# Reading a nanobody interface on a Schaalia SecC motif protein

The target is a SecC motif protein from Schaalia, possibly a single domain of it: MAIFSSSNARSSATAPCPCLSGHTLAQCCLPYLEGAPAPTPEVLMRSRYTAFVFGDEDHLFRTWHPRTRPRPPLYDPSIRWRGLEVVRAGVAEDGARDNKEVHGEGGAATSTGAAAPIGVVEFRAHWSDASGRSGVMHEVSRFEKRGGRWVYVDGNVK

The starting binder is a nanobody, numbered sequentially along its chain: QVQLVESGGGSVQAGGSLRLSCAASGNISSIIAMGWFRQGPGKEREGVASILTGGSYTYYTDSVKGRFTISQDNAKNTIYLQMNSLKPEDTAMYFCAGRDDYGYLRLKESDVDYWGRGTQVTVSS

Computed backbone of the complex, before any changes:
Amino acid sequence: MAIFSSSNARSSATAPCPCLSGHTLAQCCLPYLEGAPAPTPEVLMRSRYTAFVFGDEDHLFRTWHPRTRPRPPLYDPSIRWRGLEVVRAGVAEDGARDNKEVHGEGGAATSTGAAAPIGVVEFRAHWSDASGRSGVMHEVSRFEKRGGRWVYVDGNVK
Amino acid sequence: QVQLVESGGGSVQAGGSLRLSCAASGNISSIIAMGWFRQGPGKEREGVASILTGGSYTYYTDSVKGRFTISQDNAKNTIYLQMNSLKPEDTAMYFCAGRDDYGYLRLKESDVDYWGRGTQVTVSS
Repeated sequence: MAIFSSSNARSSATAPCPCLSGHTLAQCCLPYLEGAPAPTPEVLMRSRYTAFVFGDEDHLFRTWHPRTRPRPPLYDPSIRWRGLEVVRAGVAEDGARDNKEVHGEGGAATSTGAAAPIGVVEFRAHWSDASGRSGVMHEVSRFEKRGGRWVYVDGNVK
Repeated sequence: QVQLVESGGGSVQAGGSLRLSCAASGNISSIIAMGWFRQGPGKEREGVASILTGGSYTYYTDSVKGRFTISQDNAKNTIYLQMNSLKPEDTAMYFCAGRDDYGYLRLKESDVDYWGRGTQVTVSS
């Protein structure tokens, strides 16, 4: 049957993204792993998940806020990540910065950084290890913009 | 059935260059990553470089960073290893490897699903 011809190996163009977005790897995480700025916290988080799948420490490093970034290694090579479920994602203003403008001399607002947006992504990530153990990491992660790019700050693991 | 066929091995003097090729054929639509391992005399086989098929996303072991470049030609189902500034310690049998599943781009030997037969690279002082 001519329509069943074998195709070239173009796995990233045809294979589902490991982050389970329903898009191919090439149309989902790959551009951000290659350096494009993520437009939202969720997009960044999905790319970081895929970086954990591949052990891409450079992507984890450059997308981690410097003040919260741990010392290397940034991932645990004994863990295999098996899937991702995003529970919720969004952006909120940091209210702690917003109301201090009324203390200014003559009422002028301080600089453009007074109300920086905060990204929040809640997700479940499924893992297994070589000993046959498996589990779920359930985290609520925070993200900030830094130089126009979303970066990961930290998270609460539930 | 998957076949991986290496070519381009040979002898060069230190400081020289070689380009290895590995052509994949058969039921290759499942291959997610390809790469190169090497085994020097009396040594264990070690991973050298790997690439995500269909992309430019790569890994290199530390001893070859800046000297070796892995690349691919998707239309020919072929990966390449450009080896520059070769040193005597790069002397080894070089093996092409393929893996079906997602996982670390630093390929472990135990994760490899398909092996080539190898091509010899010899670097003399």

The site includes the target's helical residues Leu25, Leu30, Leu33, Val53 and Phe54, loop residues such as Pro16, Pro18, Asp56 and Pro77, and Arg80 on a strand. The nanobody reaches it with its CDR2 and CDR3 loops. All structures and binding effects here are computed, not measured. Every mutation is in the binder, and each candidate is built from and compared with the current lead, initially the starting sequence.

## 1. Leu52Tyr, Ser56Asp, Tyr104Pro and Leu105Ile

In CDR2, Leu52 rests against target Ser12 and Phe54, and Ser56 hydrogen-bonds to target Glu34. In CDR3, Tyr104 lies on target Val53, Phe54, Gly55, Tyr75 and Pro77 and makes hydrogen bonds, while Leu105 shares a backbone hydrogen bond with target Phe54. Are these mutations a gain, a loss or neutral for binding?

A predicted gain, and this becomes the current lead. In a shifted pose, Tyr52 meets target Ala15, Pro18, Leu25 and Phe54 and hydrogen-bonds to the Pro16 backbone. Asp56 and Pro104 make only light contact, Ile105 keeps the backbone bond, and binder Asp101 gains a salt bridge with target Arg82. Tyrosine's broader reach may help, but no mutation is isolated.

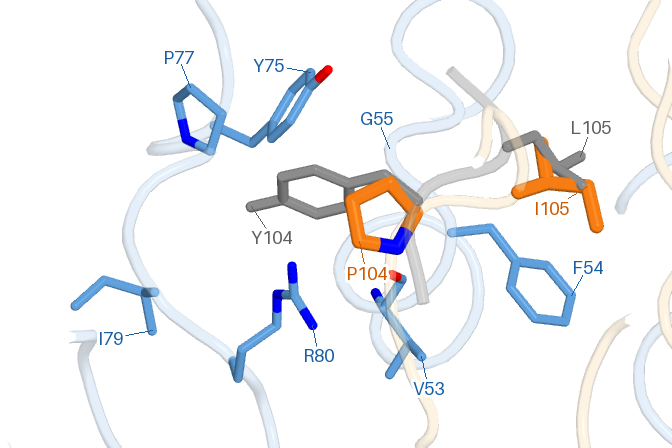
Tyr104Pro and Leu105Ile near target Phe54, Tyr75 and Pro77, with old side chains gray, new ones orange and target residues blue. Dashes in these pictures mark polar contacts in a single prediction; the discussion ignores those that don't recur across predictions.

## 2. Gly55Ser

Binder Gly55, in CDR2, grazes target Leu25. Does Gly55Ser damage the interface?

No, predicted binding holds, and the lead stays. Serine brushes target Leu25 and Leu30. Binder Thr53 gains a backbone hydrogen bond with target Ala15 while binder Tyr102 loses its bond to target Pro16, so the changes may cancel.

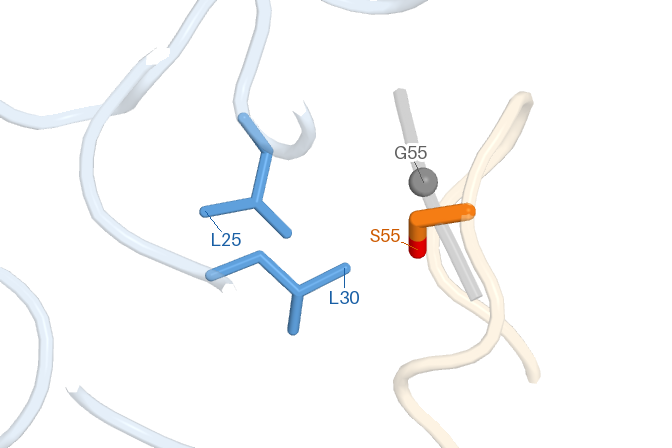
Gly55Ser beside target Leu25 and Leu30.

## 3. Ile31Leu, Gly54Lys, Gly103Ala and Asp111Ser

Ile31, in CDR1, has no consistent target contact. Binder Gly54 skims target Ala15 and Leu25, Gly103 skims target Val53, Phe54 and Arg80, and Asp111 forms a salt bridge with that arginine. Is this a stronger binder, a weaker one or unchanged?

Much weaker, by prediction, with no reliable pose. Crowding at either former glycine or loss of the salt bridge could be responsible.

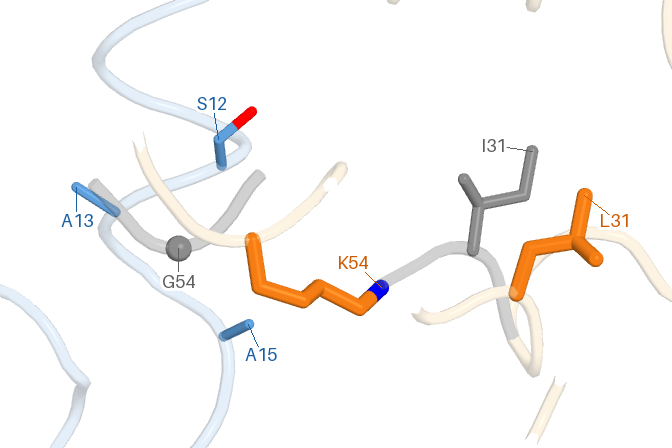
Gly54Lys and Ile31Leu with target Ser12, Ala13 and Ala15.

## 4. Gly55Lys

Binder Gly55 still sits lightly against target Leu25. Would you label Gly55Lys a gain, a loss or neutral?

A large predicted loss, with no dependable placement of the binder. Since serine is tolerated, the likely problem is a long, charged side chain beside the target's leucines.

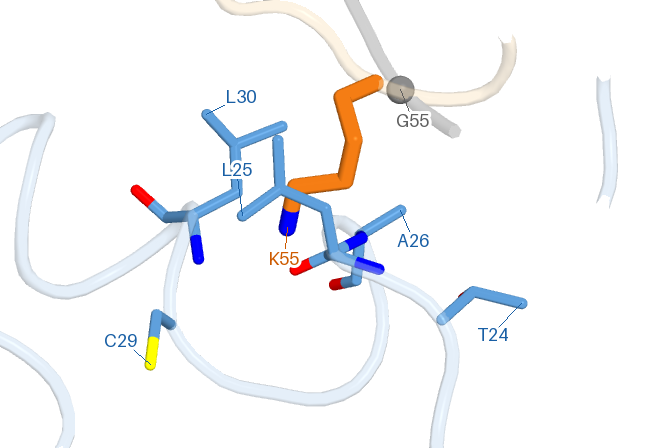
Gly55Lys laid onto the earlier pose, near target Leu25, Ala26 and Leu30.

## 5. Ala33Ile and Ile105Leu

Ala33, in CDR1, makes no lasting target contact, and Ile105 has its backbone bond to target Phe54. Do these mutations harm the interface?

No, predicted binding improves, and this becomes the current lead. Ile33 stays off the target. The restored Leu105 keeps the backbone bond and also presses against target Phe54, as does binder Tyr102 in the shifted pose. Both Tyr52 and Tyr102 lose their bonds to target Pro16. Better burial of the phenylalanine is a plausible reason, though Ile33 could contribute indirectly.

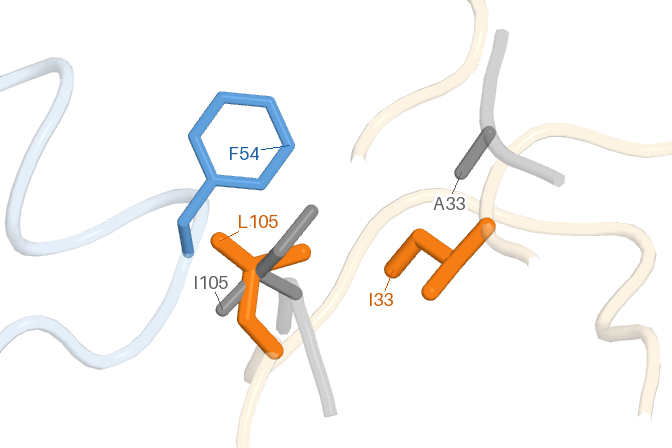
Ile105Leu and Ala33Ile with target Phe54.

## 6. Ser29Met, Thr53Trp, Tyr57Gln and Arg99Lys

Ser29 has no regular target contact, Thr53 touches target Phe4, and Arg99 lies near the like-charged target Arg80. Tyr57, in CDR2, covers target Leu25, Leu30, Leu33 and Phe54 and hydrogen-bonds to target Asp56. Where does this candidate belong: stronger, weaker or unchanged?

Far weaker in the prediction, and its pose is uncertain. Removing an aromatic ring from that hydrophobic patch is a likely cost, but the other mutations may share the blame.

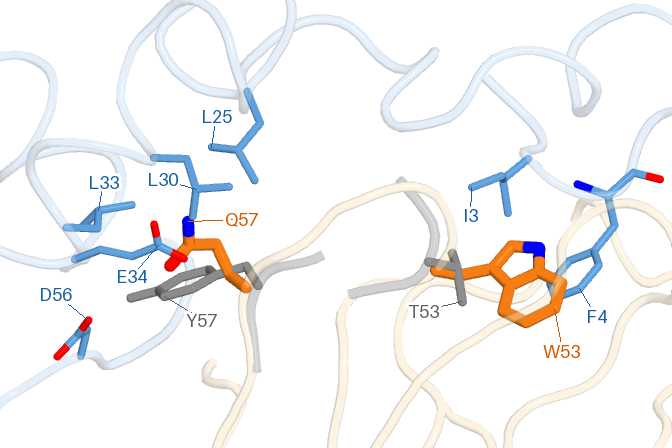
Tyr57Gln and Thr53Trp laid onto the earlier pose, with target Phe4, Leu30, Leu33 and Asp56.

## 7. Pro104Arg

Pro104 now rests on target Tyr75 and Pro77. Is Pro104Arg a gain, a loss or neutral?

Neutral, as modelled, so the lead keeps proline. The pose shifts and arginine still lies against target Pro77. The position probably has room for a long side chain, with no evident reward for it.

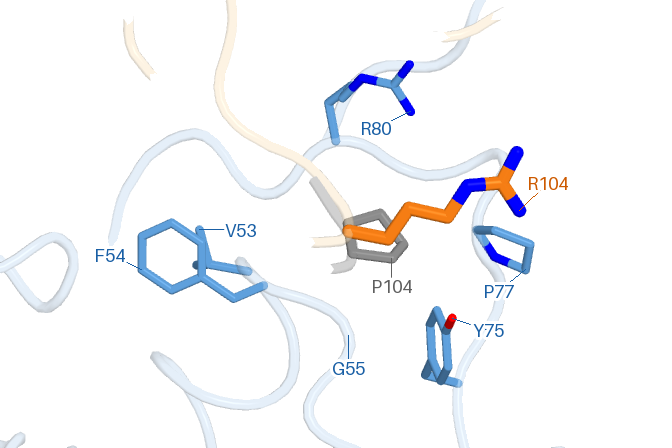
Pro104Arg near target Tyr75, Pro77 and Arg80.

## 8. Ile28Leu and Asp101Pro

Ile28, in CDR1, makes no steady contact, while Asp101, in CDR3, pairs with target Arg82. Would these mutations hurt the interface?

Yes, predicted binding suffers badly, and no convincing pose emerges. Proline cannot form the salt bridge and may distort the loop, although Ile28Leu cannot be cleared.

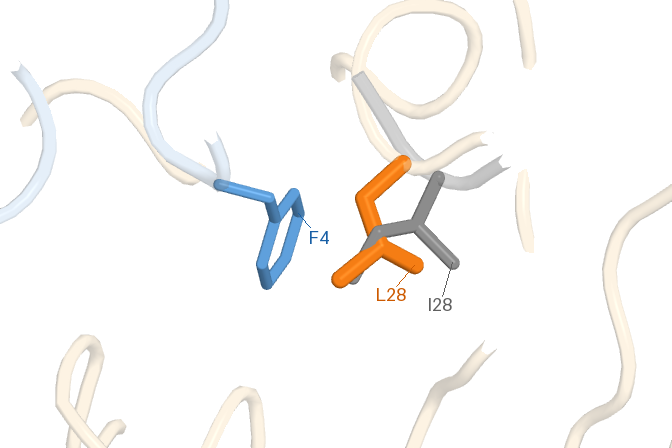
Ile28Leu laid onto the earlier pose, with target Phe4.

## 9. Ser29Arg

Ser29, in CDR1, has no stable contact with the target. Does Ser29Arg make a stronger binder, a weaker one or no difference?

No real change is predicted, and the lead stays. Arginine just reaches target Ala9, and the shifted pose brings binder Asn74 against target Ser12. These contacts are probably too peripheral to matter.

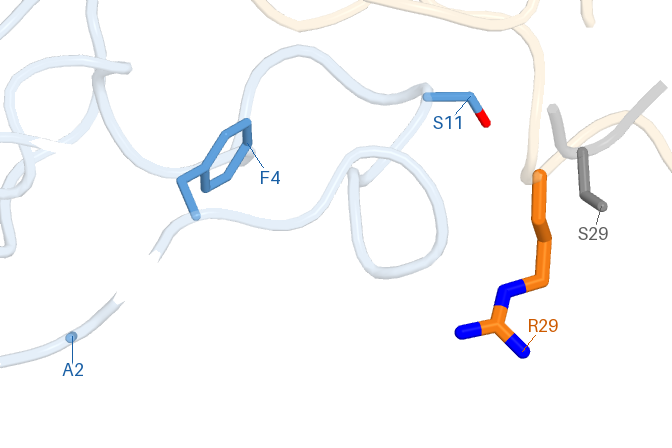
Ser29Arg with target Ala2, Phe4 and Ser11.

## 10. Asp56Gly, Tyr57Arg, Pro104Leu and Leu105Tyr

Binder Asp56 brushes target Leu30 and Glu34, and Tyr57 covers the target's leucine patch. Pro104 touches target Tyr75 and Pro77, and Leu105 holds target Phe54. Is the combination a gain, a loss or neutral?

A heavy predicted loss, without a trustworthy pose. Arginine may suit the hydrophobic patch poorly, and tyrosine may crowd target Phe54, but the effects cannot be separated.

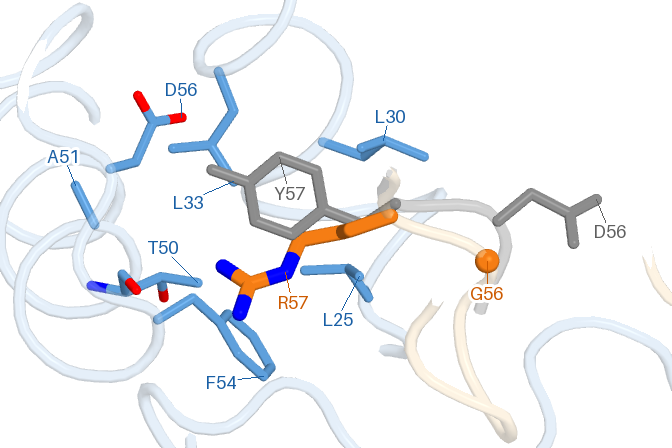
Tyr57Arg and Asp56Gly laid onto the earlier pose, near target Leu30, Leu33, Phe54 and Asp56.

## 11. Gly103Lys

Gly103, in CDR3, lightly touches target Val53, Phe54 and Arg80. Can you tell whether Gly103Lys damages the interface?

Yes, it does: predicted binding falls sharply and the pose becomes unreliable. The loop may need glycine's small size or backbone freedom, which would also fit the earlier candidate carrying alanine here. Lysine additionally brings positive charge toward target Arg80.

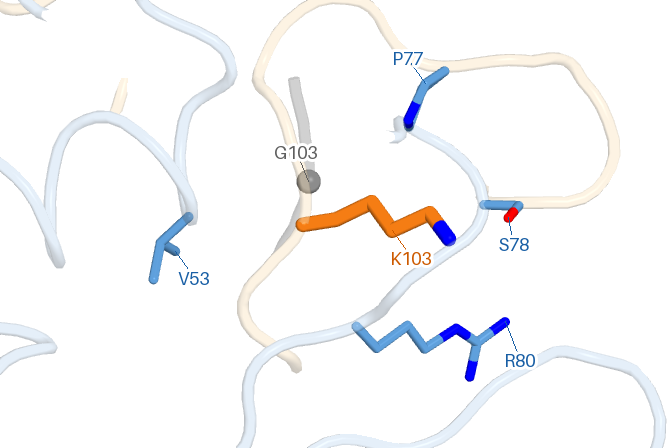
Gly103Lys near target Val53, Pro77 and Arg80.

## 12. Gly54Arg and Pro104Ala

Binder Gly54, in CDR2, grazes target Ala15, and Pro104 lies on target Tyr75 and Pro77. Would you sort this candidate as stronger, weaker or unchanged?

Much weaker, as computed, with no settled pose. Position 104 has accepted tyrosine, proline and arginine, so suspicion falls on the bulk added at 54, though neither mutation is tested alone.

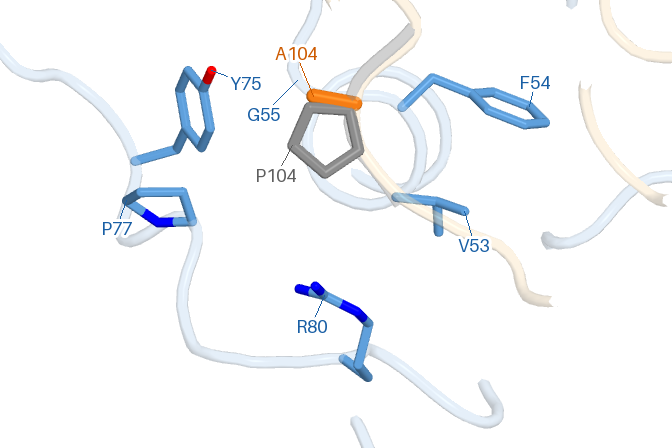
Pro104Ala laid onto the earlier pose, with target Phe54, Tyr75 and Pro77.

## 13. Gly55Ser

Binder Gly55 still grazes target Leu25, but the current lead now carries Ile33 and Leu105. In this setting, is Gly55Ser a gain, a loss or neutral?

A predicted gain, and this becomes the current lead. Serine lightly touches target Ala13, Ala15 and Leu25. As the pose shifts, binder Tyr52 regains its hydrogen bond to target Pro16, and binder Gly54 bonds backbone to backbone with target Ala15. Serine may help seat CDR2 against this loop. Its neutral result earlier suggests that the benefit depends on the surrounding sequence.

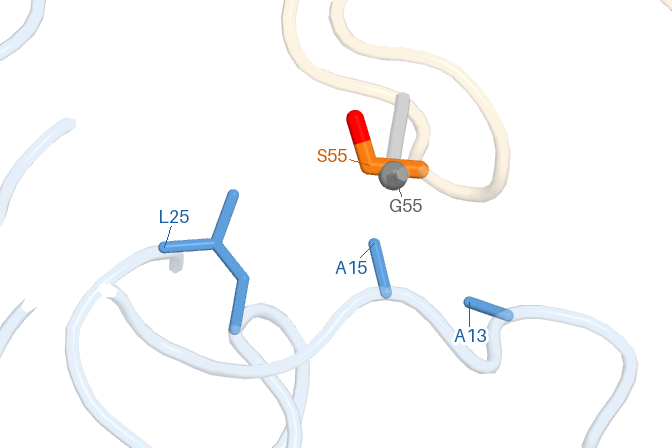
Gly55Ser beside target Ala13, Ala15 and Leu25.

## 14. Tyr52Arg

Tyr52 nestles against target Ala15, Leu25 and Phe54 and hydrogen-bonds to the Pro16 backbone. Does Tyr52Arg harm the interface?

Yes, predicted binding suffers greatly, leaving no credible pose. Both leucine and tyrosine are accommodated here, so this largely nonpolar spot probably disfavors a charged side chain.

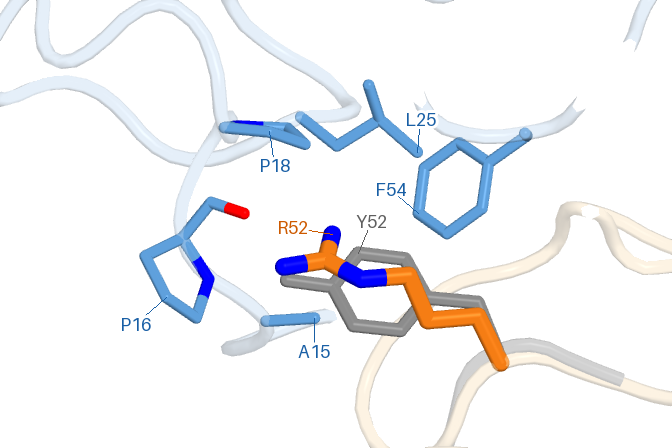
Tyr52Arg laid onto the earlier pose, among target Ala15, Pro16, Leu25 and Phe54.

## 15. Tyr52Arg, Gly54Phe, Tyr102Trp and Gly103Lys

Tyr52 has the contacts just described, and binder Gly54 makes backbone bonds with target Thr14 and Ala15. Tyr102 lies against target Pro18, Val53 and Phe54, and Gly103 passes close to target Arg80. Is this binder stronger, weaker or unchanged?

Far weaker by prediction, and it cannot be placed with confidence. Tyr52Arg and Gly103Lys each cause a large predicted loss alone, so little can be learned about the other two mutations.

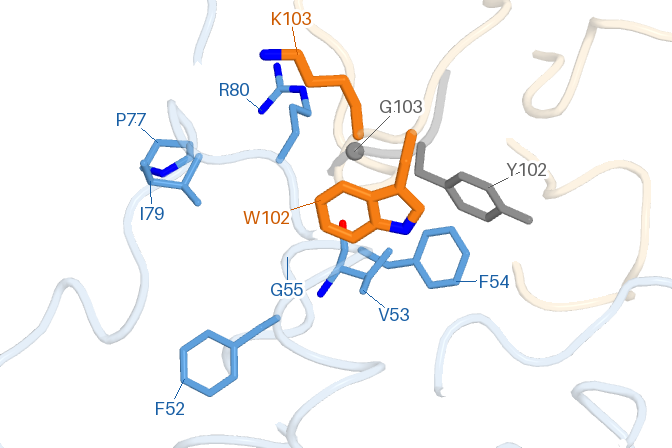
Tyr102Trp and Gly103Lys laid onto the earlier pose, near target Val53, Phe54 and Arg80.

## 16. Tyr57Arg and Pro104Thr

Tyr57 spans target Leu25, Leu30, Leu33 and Phe54 and hydrogen-bonds to target Asp56, while Pro104 touches target Pro77. Do these mutations amount to a gain, a loss or no change?

A large predicted loss, with no reliable pose. Arginine could in principle pair with the target's aspartate, but it probably replaces the ring's packing poorly. Every candidate lacking Tyr57 fares badly, though each carries other mutations too.

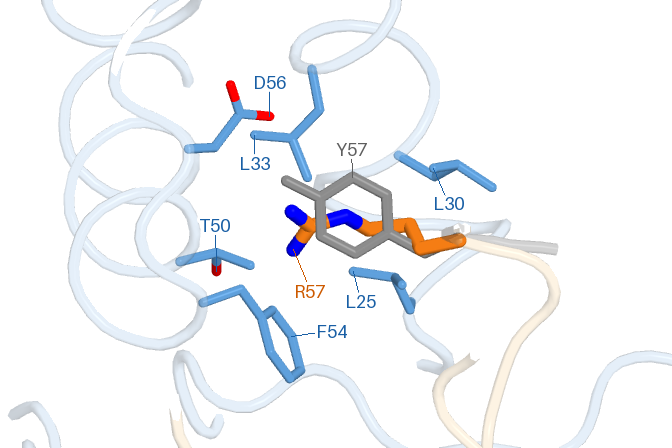
Tyr57Arg laid onto the earlier pose, with target Leu25, Leu30, Leu33, Phe54 and Asp56.

## The resulting design

The best design overall is candidate 13: QVQLVESGGGSVQAGGSLRLSCAASGNISSIIIMGWFRQGPGKEREGVASIYTGSDYTYYTDSVKGRFTISQDNAKNTIYLQMNSLKPEDTAMYFCAGRDDYGPLRLKESDVDYWGRGTQVTVSS

It carries Ala33Ile, Leu52Tyr, Gly55Ser, Ser56Asp and Tyr104Pro, with position 105 back to leucine. Its modelled interface is confident, and its predicted binding is far better than the start's.

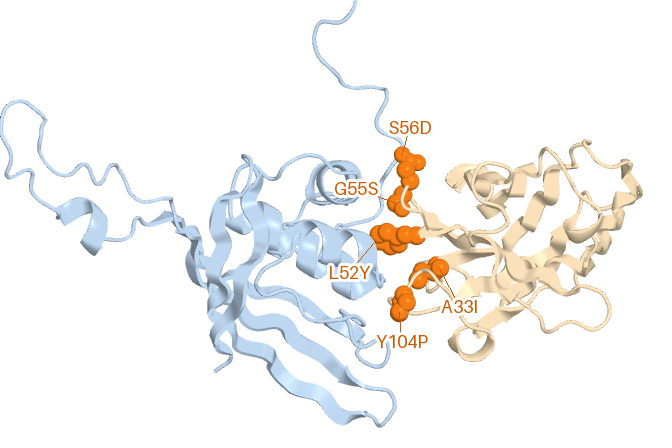
The whole final complex, with the target pale blue, the binder pale orange and side chains that differ from the start as orange spheres.

## What this target wants from a binder

The predictions favor aromatic and hydrophobic side chains around target Phe54, supplied by binder Tyr52, Tyr57, Tyr102 and Leu105. Tyr52 and Tyr57 also cover neighboring target leucines and hydrogen-bond to the target's Pro16 backbone and Asp56, respectively. Leu105 adds a backbone bond to Phe54 itself.

Where the binder's loops approach closely, the predictions favor small residues: glycine at 54 and 103, and serine at 55. They also favor keeping the acidic Asp101 opposite target Arg82, although the evidence for positions 54 and 101 comes only from combined mutations. Binder positions 29 and 104 look more permissive, each accepting arginine without benefit.

The clearest things to avoid, by prediction, are long, positively charged side chains at binder positions 52, 55 and 103, where each is costly alone. The same caution probably applies at 54 and 57.